The target was NTF2-related export protein from Pancrustacea, possibly a single domain of it: MAALVEADRMQVLSACTAAENFTKLYYQFQDKGRHKLHKLYLDEGKLVWNGNPIERKENIQKFFEELPTSVHTITCLDSQPVNVEAVGQQSTILVTTAGFVLFKDRKSPFQQSFLLTAKEDKWKVVSDIFRFQDQITV

The starting design was a 70-residue minibinder: SVQAIVDAFKEIVKKNPKISLPTLQSFVIRALLAVTRELAENGSNEEDEKIVKEFVKYVEKVLKKAKKRQ

The predicted pose of the binder on its target:
């Protein structure tokens, strides 16, 4: 009984540590090194940006380069390991961030979710969902 | 078994002394998920409790070393 709780707690802690490291790197690239951002995505990575699906790291990179320069401020970070059966037995973690992003003069609240997997000694994005939170659509 | 999972993890670390932090974290998460599943499906005895307690300490030590090499 105690062993189950201890193992689960350590698993979650490990996911949270990985998420913190990844998140720092991701937003640093997005804000101050955007030309490198594609390196954080799997070749077949997927993005849904405010409802717009974009697939493959090359297209994701091209999409982000067309956006204005950004400054992200992260106020919330959550992470958990994901059941490997749902993702084909590879170790994955779910990372959710929230905060504010400044594009030019406009500061908007946002939420972003990453599904990450470890590949080539880096945590890489399998799936990415970004949405502004100041639009009440549903 | 719990011991088999622990032994497999330790062998990976032994064979990869300069393992990167992301790769190690991935193995840690996978190993601990396997332990959790084993205990949930088959229950735990006193030996399993001891093995897991020592394994968590070992994992903390190895992660700390990998973080320093980063």
């Amino acid at each position: 009984m105690a062993a189950l709780v201890e193992a689960d707690r350590m698993q979650v802690l490990s996911a949270c540590t990985a998420a913190e490291n990844f998140t720092k790197l991701y937003y640093q690239f997005q804000d101050k090194g955007r030309h490198k951002l594609h390196k954080l995505y799997l070749d077949e990575g997927k993005l849904v940006w405010n409802g717009n699906p974009i697939e493959r790291k090359e297209n994701i990179q091209k999409f982000f380069e067309e956006l204005p320069t950004s400054v992200h401020t992260i106020t919330c970070l959550d992470s958990q390991p994901v059941n490997v059966e749902a993702v084909g037995q590879q170790s994955t973690i779910l990372v959710t961030t929230a905060g504010f992003v400044l594009f030019k003069d406009r500061k908007s609240p946002f939420q972003q979710s990453f599904l990450l997997t470890a590949k080539e000694d880096k945590w890489k994005v399998v799936s990415d969902i970004f949405r502004f939170q100041d639009q009440i659509t549903v | 078994s719990v011991q088999a999972i622990v032994d497999a993890f330790k062998e990976i670390v032994k064979k990869n002394p300069k393992i990167s932090l992301p790769t190690l974290q991935s193995f840690v998460i996978r190993a601990l998920l396997a332990v959790t599943r084993e205990l949930a499906e088959n229950g735990s005895n006193e030996e399993d409790e001891k093995i897991v307690k020592e394994f968590v300490k070992y994992v903390e030590k190895v992660l700390k070393k990998a973080k320093k090499r980063q």

The site ran along the target's N-terminal helix, including Ala3, Ala7, Met10 and Ala18, to a patch formed by Ser91, Asp121 and Trp123. The binder's second helix lay across both parts, while its third helix met the target between Met1 and Met10. All structures here were computed rather than measured, so every effect on binding should be read as a prediction. Each variant was made from and compared with the reference, the best design up to that point.

## Variant 1: S20M, V56A

Binder Ser20, in the loop before helix 2, hydrogen-bonded to target Asp121, and Val56 in helix 3 touched target Glu6 and Met10. With S20M and V56A, predicted binding was weaker. No reliable pose emerged, but methionine lacks serine's hydroxyl and alanine offers less packing surface than valine, so either edit could have contributed.

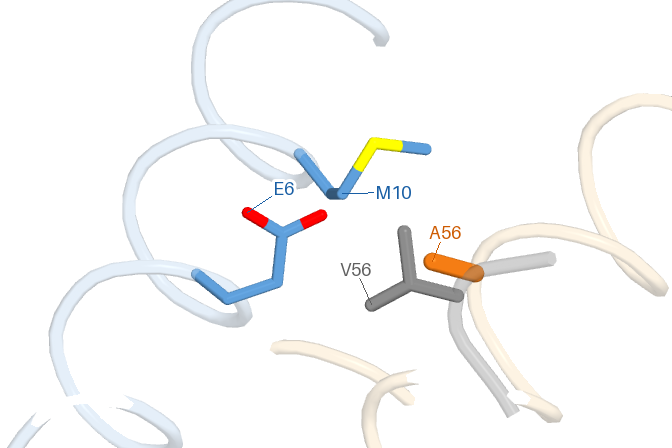
V56A beside target Glu6 and Met10, with the old side chain gray, the new one orange and target residues blue, as in all close-ups. Only one of the repeated predictions is pictured each time, with dashes for its possible hydrogen bonds; only those that persist from model to model count as bonds in the text.

## Variant 2: V52I, E60N

V52I and E60N altered binder helix 3, where Val52 rested on target Ala3 and Glu60 on target Met10. Predicted affinity fell sharply. The binder could not be placed with confidence, leaving crowding by isoleucine and asparagine's shorter reach as guesses.

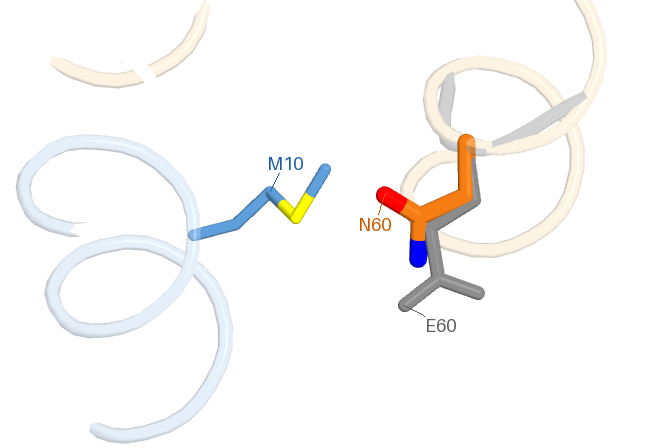
E60N near target Met10, with the variant laid onto the earlier design's pose.

## Variant 3: T23M, L32M

T23M and L32M put two methionines into binder helix 2. Thr23 had hydrogen-bonded to target Asp121, and Leu32 had lain against target Ala7, Met10 and Gln11. Predicted binding was much stronger, and this variant became the reference.

Met23 traded the hydrogen bond for packing against target Ala118 and Asp121, while Met32 kept leucine's partners. Binder Val28 and Val35 gained contact with target Met10 and Ala7 respectively, though binder Val56 lost Met10. Flexible methionines may have let the helix settle more closely, but neither edit could be credited alone.

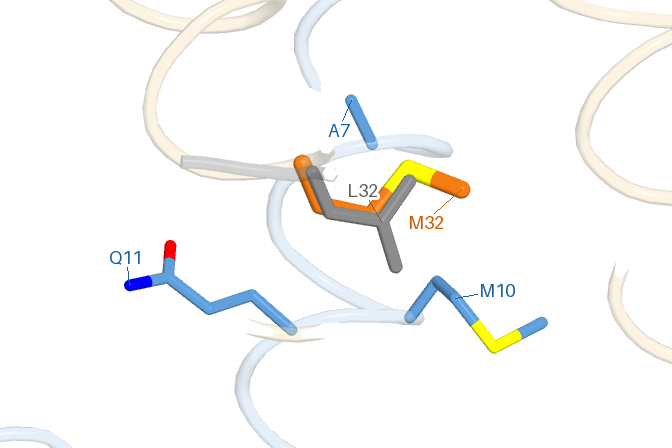
L32M among target Ala7, Met10 and Gln11.

## Variant 4: P22K, M32L

P22K replaced a proline early in binder helix 2 that nestled against target Asp121, Lys122 and Trp123. M32L restored leucine where methionine met target Ala7, Met10 and Gln11. The pair was predicted to bind far worse, and gave no dependable pose. Because the starting design had accommodated Leu32, losing the compact proline ring plausibly contributed, although the reversal may also have had a cost.

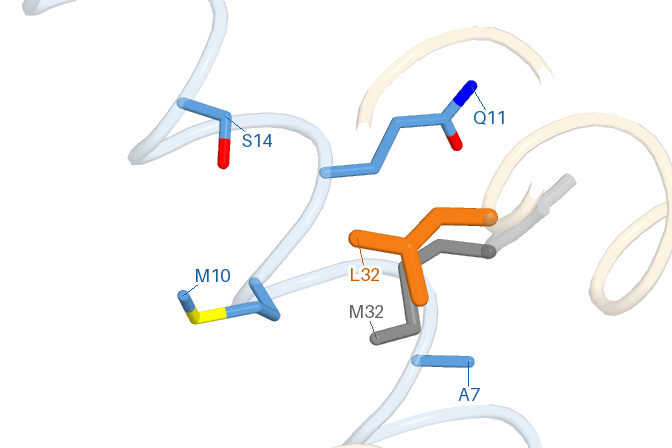
M32L with target Ala7, Met10, Gln11 and Ser14.

## Variant 5: Q25I, S44Q

Gln25 in binder helix 2 touched target Ala18 and hydrogen-bonded to Trp123, while the binder's loop residue Ser44 only grazed target Met1. Q25I and S44Q greatly reduced predicted binding.

Ile25 lay against target Ser14, Thr17, Ala18 and Trp123, and Gln44 reached target Met1 and Leu4. However, the hydrogen bond to Trp123 disappeared, and binder Ser26 and Ile29 lost their packing on that ring. A looser hold on the tryptophan probably outweighed the additions.

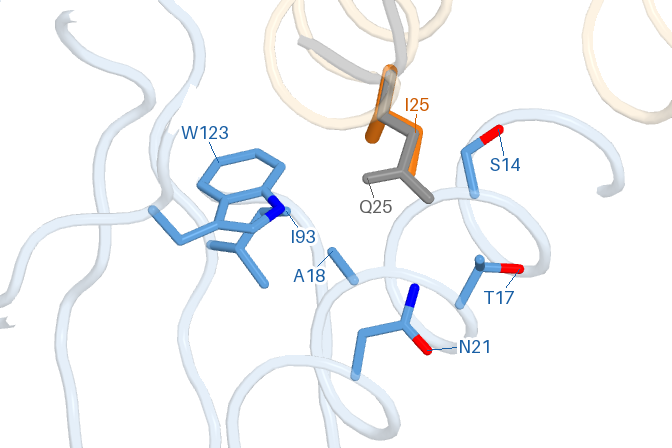
Q25I with target Ser14, Thr17, Ala18 and Trp123.

## Variant 6: L33G, T36I

L33G and T36I changed binder helix 2, where Leu33 contacted target Asn83 and Thr36 contacted target Leu4. Predicted affinity rose, and both edits were carried into the new reference.

Ile36 now sat against target Ala7 and Asp8, Gly33 just brushed target Gln11, and the backbone of binder Ile29 gained a hydrogen bond to that glutamine. Isoleucine's larger nonpolar surface may have suited the small alanine, or removing leucine may have eased the helices together.

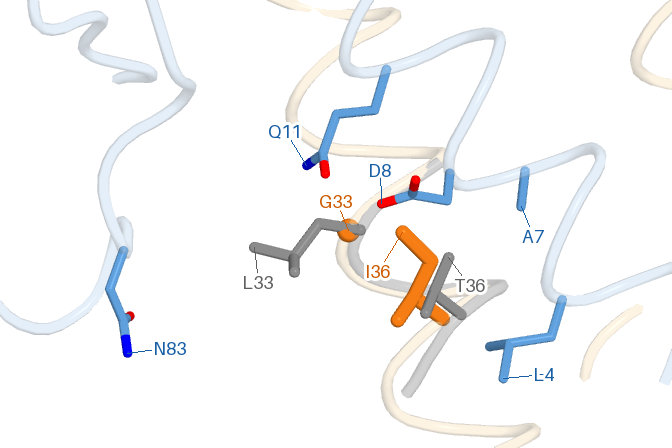
T36I and L33G with target Leu4, Ala7, Asp8, Gln11 and Asn83.

## Variant 7: I29N, E49Y

Ile29, midway along binder helix 2, fitted among target Gln11, Ser14, Ala15 and Trp123. Glu49 in helix 3 hydrogen-bonded to the backbone of target Ala3. After I29N and E49Y, predicted binding was weaker.

Asn29 formed hydrogen bonds with target Gln11, Ser91 and Thr92 but gave up isoleucine's packing. Tyr49 touched target Ala2 and Ala3 without the backbone bond. Polar groups must shed water to pair up, so the new bonds may not have repaid those losses.

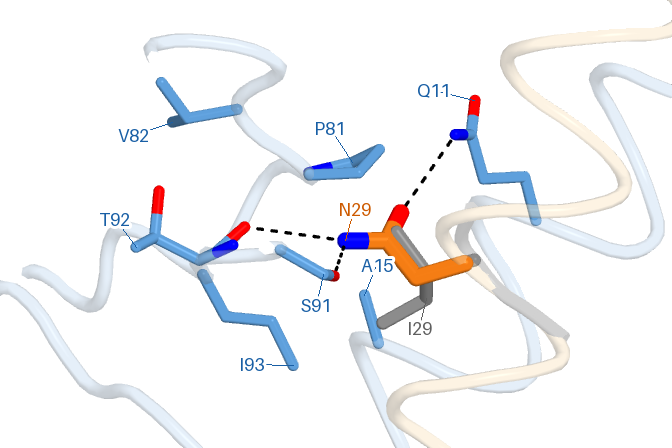
I29N with target Gln11, Ala15, Ser91 and Thr92.

## Variant 8: I36N, E49L

I36N replaced the binder isoleucine lying on target Ala7 and Asp8, and E49L replaced the glutamate bonded to target Ala3. Predicted affinity fell steeply. Asn36 touched target Leu4 instead, and Leu49 merely rested against target Ala2 and Ala3. The likely cost was losing both nonpolar packing and a carboxylate suited to the free backbone NH groups at the start of a helix.

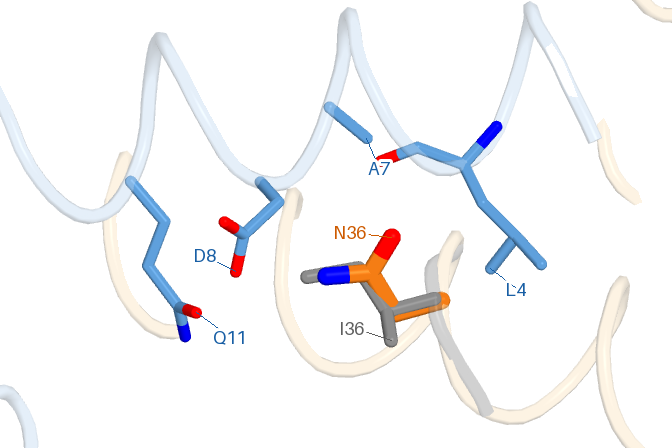
I36N with target Leu4, Ala7, Asp8 and Gln11.

## Variant 9: R30K, E49D

Binder Arg30 in helix 2 and Glu49 hydrogen-bonded to the target backbone, at Gln89 and Ala3 respectively. R30K and E49D left predicted binding essentially unchanged, and the reference stayed. Asp49 preserved the Ala3 bond, suggesting that a shorter acid could do the same job. Lys30 lost the Gln89 bond, while its own backbone bonded to target Ser91.

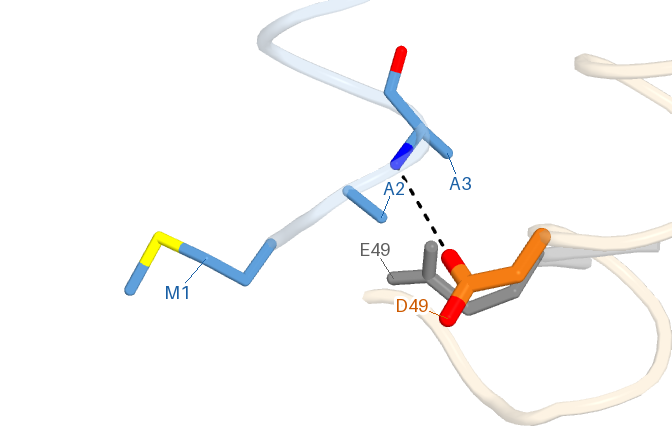
E49D beside target Met1, Ala2 and Ala3.

## Variant 10: S20H, Q25W

S20H and Q25W introduced rings where binder Ser20 and Gln25 had hydrogen-bonded to target Asp121 and Trp123 respectively. This variant was predicted to bind much worse.

Both bonds vanished, although His20 still touched Asp121 and Trp25 spread over target Ser14, Thr17, Ala18 and Asn21. Binder Pro22 lost target Asp121 and Trp123, and binder Met23 lost target Ala118, as though the added bulk had pried this end away.

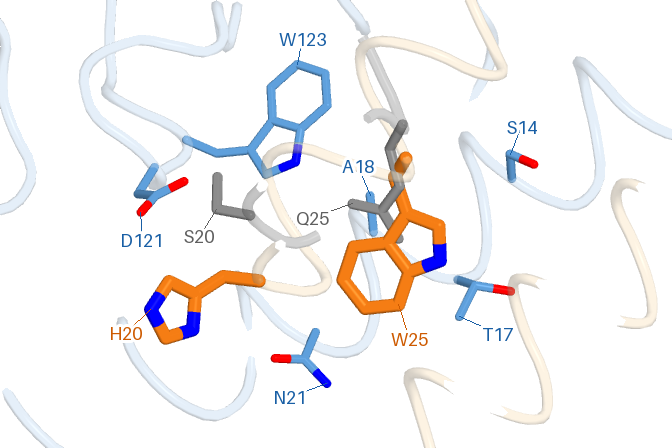
Q25W and S20H with target Ser14, Thr17, Ala18, Asn21, Asp121 and Trp123.

## Variant 11: Q25T, E49F

Q25T and E49F exchanged the binder's hydrogen-bonding partners for target Trp123 and Ala3. Predicted binding was far weaker, and the pose was too uncertain to assign contacts. Threonine may have been too short to reach the tryptophan, and a phenylalanine ring could not have replaced glutamate's backbone bond.

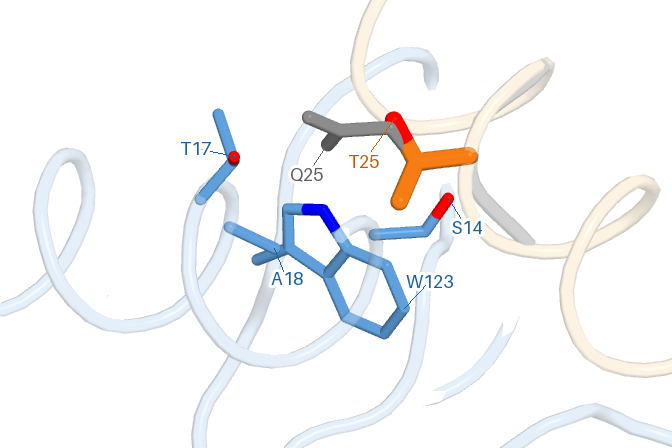
Q25T near target Ser14, Thr17, Ala18 and Trp123, with the variant overlaid on the earlier design's pose.

## Variant 12: S26A, V62L

Ser26 in binder helix 2 leaned on target Trp123 and bonded through its backbone to target Ser91. Val62 in helix 3 had no consistent target contact. With S26A and V62L, predicted affinity held about level, and neither edit was kept. Ala26 retained both interactions, implying that the hydroxyl was dispensable, and Leu62 likewise found no lasting partner.

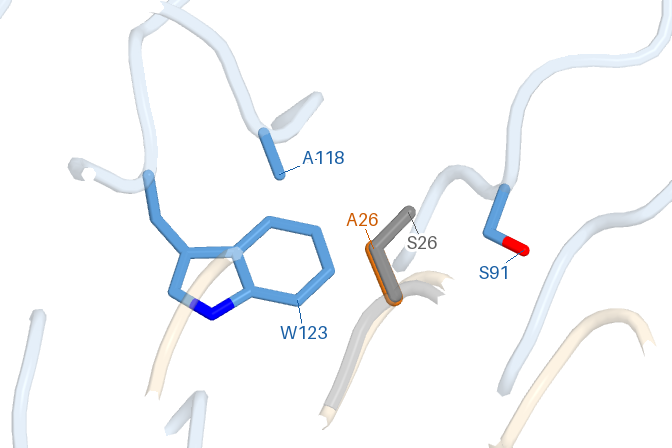
S26A with target Ser91, Ala118 and Trp123.

## Variant 13: S26N, I29F

S26N and I29F enlarged two binder residues a helical turn apart, both of which touched target Trp123. Predicted binding was sharply reduced.

Asn26 hydrogen-bonded to target Asp121 and Trp123, and Phe29 added target Pro81, Ser91 and Ile93 to isoleucine's partners. Meanwhile, binder Ser20 and Pro22 lost Asp121, and position 26 lost its backbone bond to Ser91. The larger side chains may have won their contacts by displacing their neighbors.

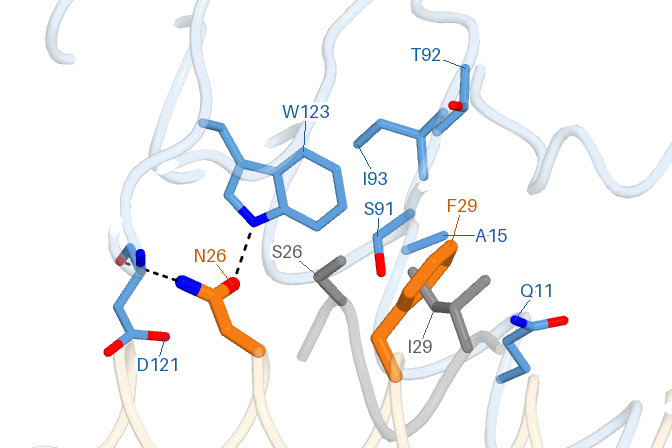
I29F and S26N with target Gln11, Ala15, Ser91, Ile93, Asp121 and Trp123.

## Variant 14: S20N, V59L

S20N changed the binder serine bonded to target Asp121, and V59L changed a helix 3 valine touching target Met10. Predicted affinity fell. Both new residues kept the same interactions, including the hydrogen bond, so the contacts did not explain the decline.

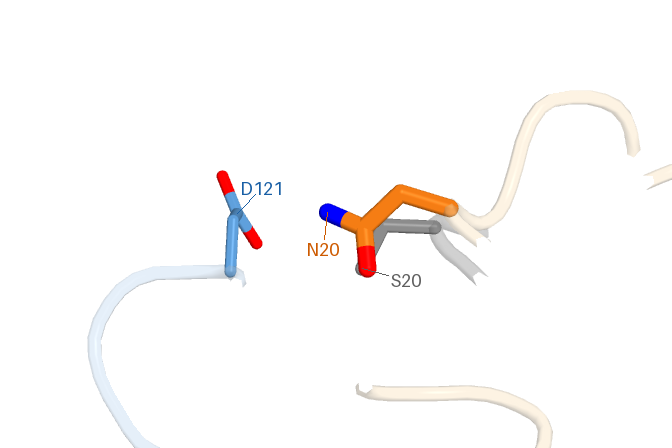
S20N beside target Asp121.

## Variant 15: M23R, V35A

In binder helix 2, Met23 lay across target Ala118, Lys119 and Asp121, and Val35 met target Ala7. Predicted binding was about the same after M23R and V35A, so the reference was retained.

Arg23 only skimmed Asp121 and Ala35 made no persistent contact, but binder Lys53 gained target Ala2, Ala3 and Glu6. Either that compensated, or the lost packing had mattered little.

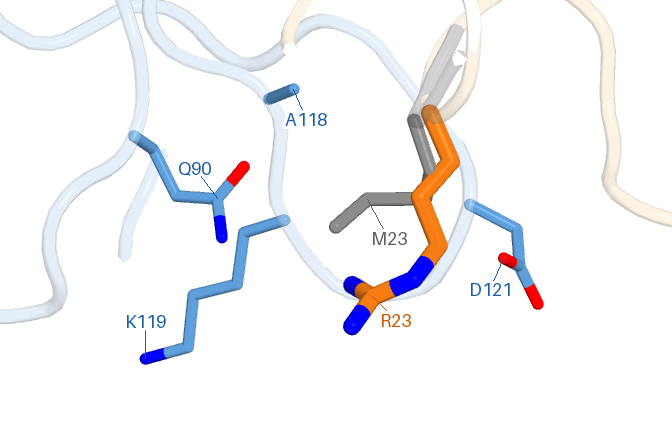
M23R with target Gln90, Ala118, Lys119 and Asp121.

## Variant 16: P22S, Q25N

P22S replaced the binder proline against target Asp121, Lys122 and Trp123, and Q25N shortened the glutamine spanning target Ala18 and Trp123. The result was much weaker predicted binding.

Ser22 bonded to the backbone of target Asp121, while Asn25 bonded to target Ser14 and touched Thr17. Neither reached Trp123, which again suggested that new hydrogen bonds were a poor substitute for the original fit around that ring.

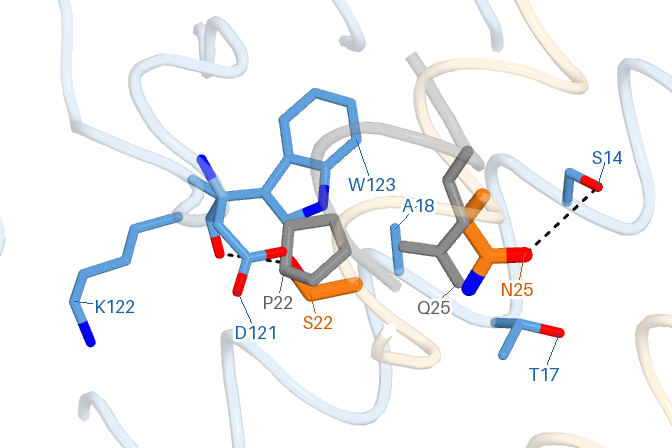
Q25N and P22S with target Ser14, Thr17, Ala18, Asp121, Lys122 and Trp123.

## Variant 17: G33S, E60L

Binder Gly33 lay just within reach of target Gln11, and Glu60 formed a salt bridge with target Arg9 while touching Met10. With G33S and E60L, the design was predicted to bind far worse. No trustworthy pose was found. Leucine could not have kept the salt bridge, and serine may have crowded the interface.

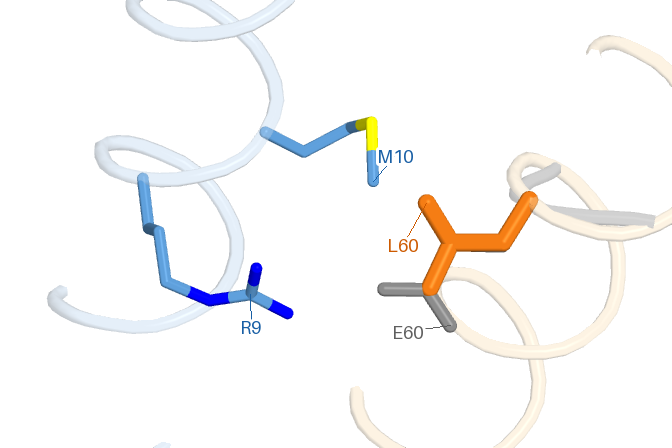
E60L near target Arg9 and Met10, with the variant superimposed on the earlier design's pose.

## The resulting design

The best design overall was variant 6, carrying T23M, L32M, L33G and T36I: SVQAIVDAFKEIVKKNPKISLPMLQSFVIRAMGAVIRELAENGSNEEDEKIVKEFVKYVEKVLKKAKKRQ

Its interface was modeled with confidence, and its predicted binding was much stronger than that of the starting design.

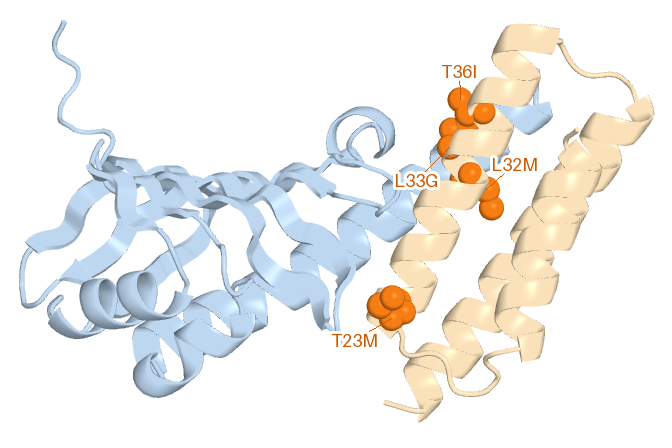
The whole final complex, with the target pale blue, the binder pale orange and side chains differing from the start as orange spheres.

## What the predictions favored

Because edits came in pairs, these preferences remained inferences. Along the target's N-terminal helix, the predictions favored a nonpolar binder face of Ile29, Met32 and Ile36, with glycine at 33. On binder helix 3 they favored acids: Glu or Asp at 49 for the backbone of target Ala3, and Glu60 for target Arg9.

Around target Asp121 and Trp123, they favored binder Ser20, Pro22, Gln25 and a small Ser or Ala at 26. Every variant that replaced Gln25 was predicted to bind far worse, whereas binder positions 23, 30, 35 and 62 tolerated the alternatives tried in the best design. The changes to avoid were extra bulk at 20, 25, 26 or 29, asparagine at 29 or 36, and loss of Pro22 or either acid, even when the replacement made new contacts.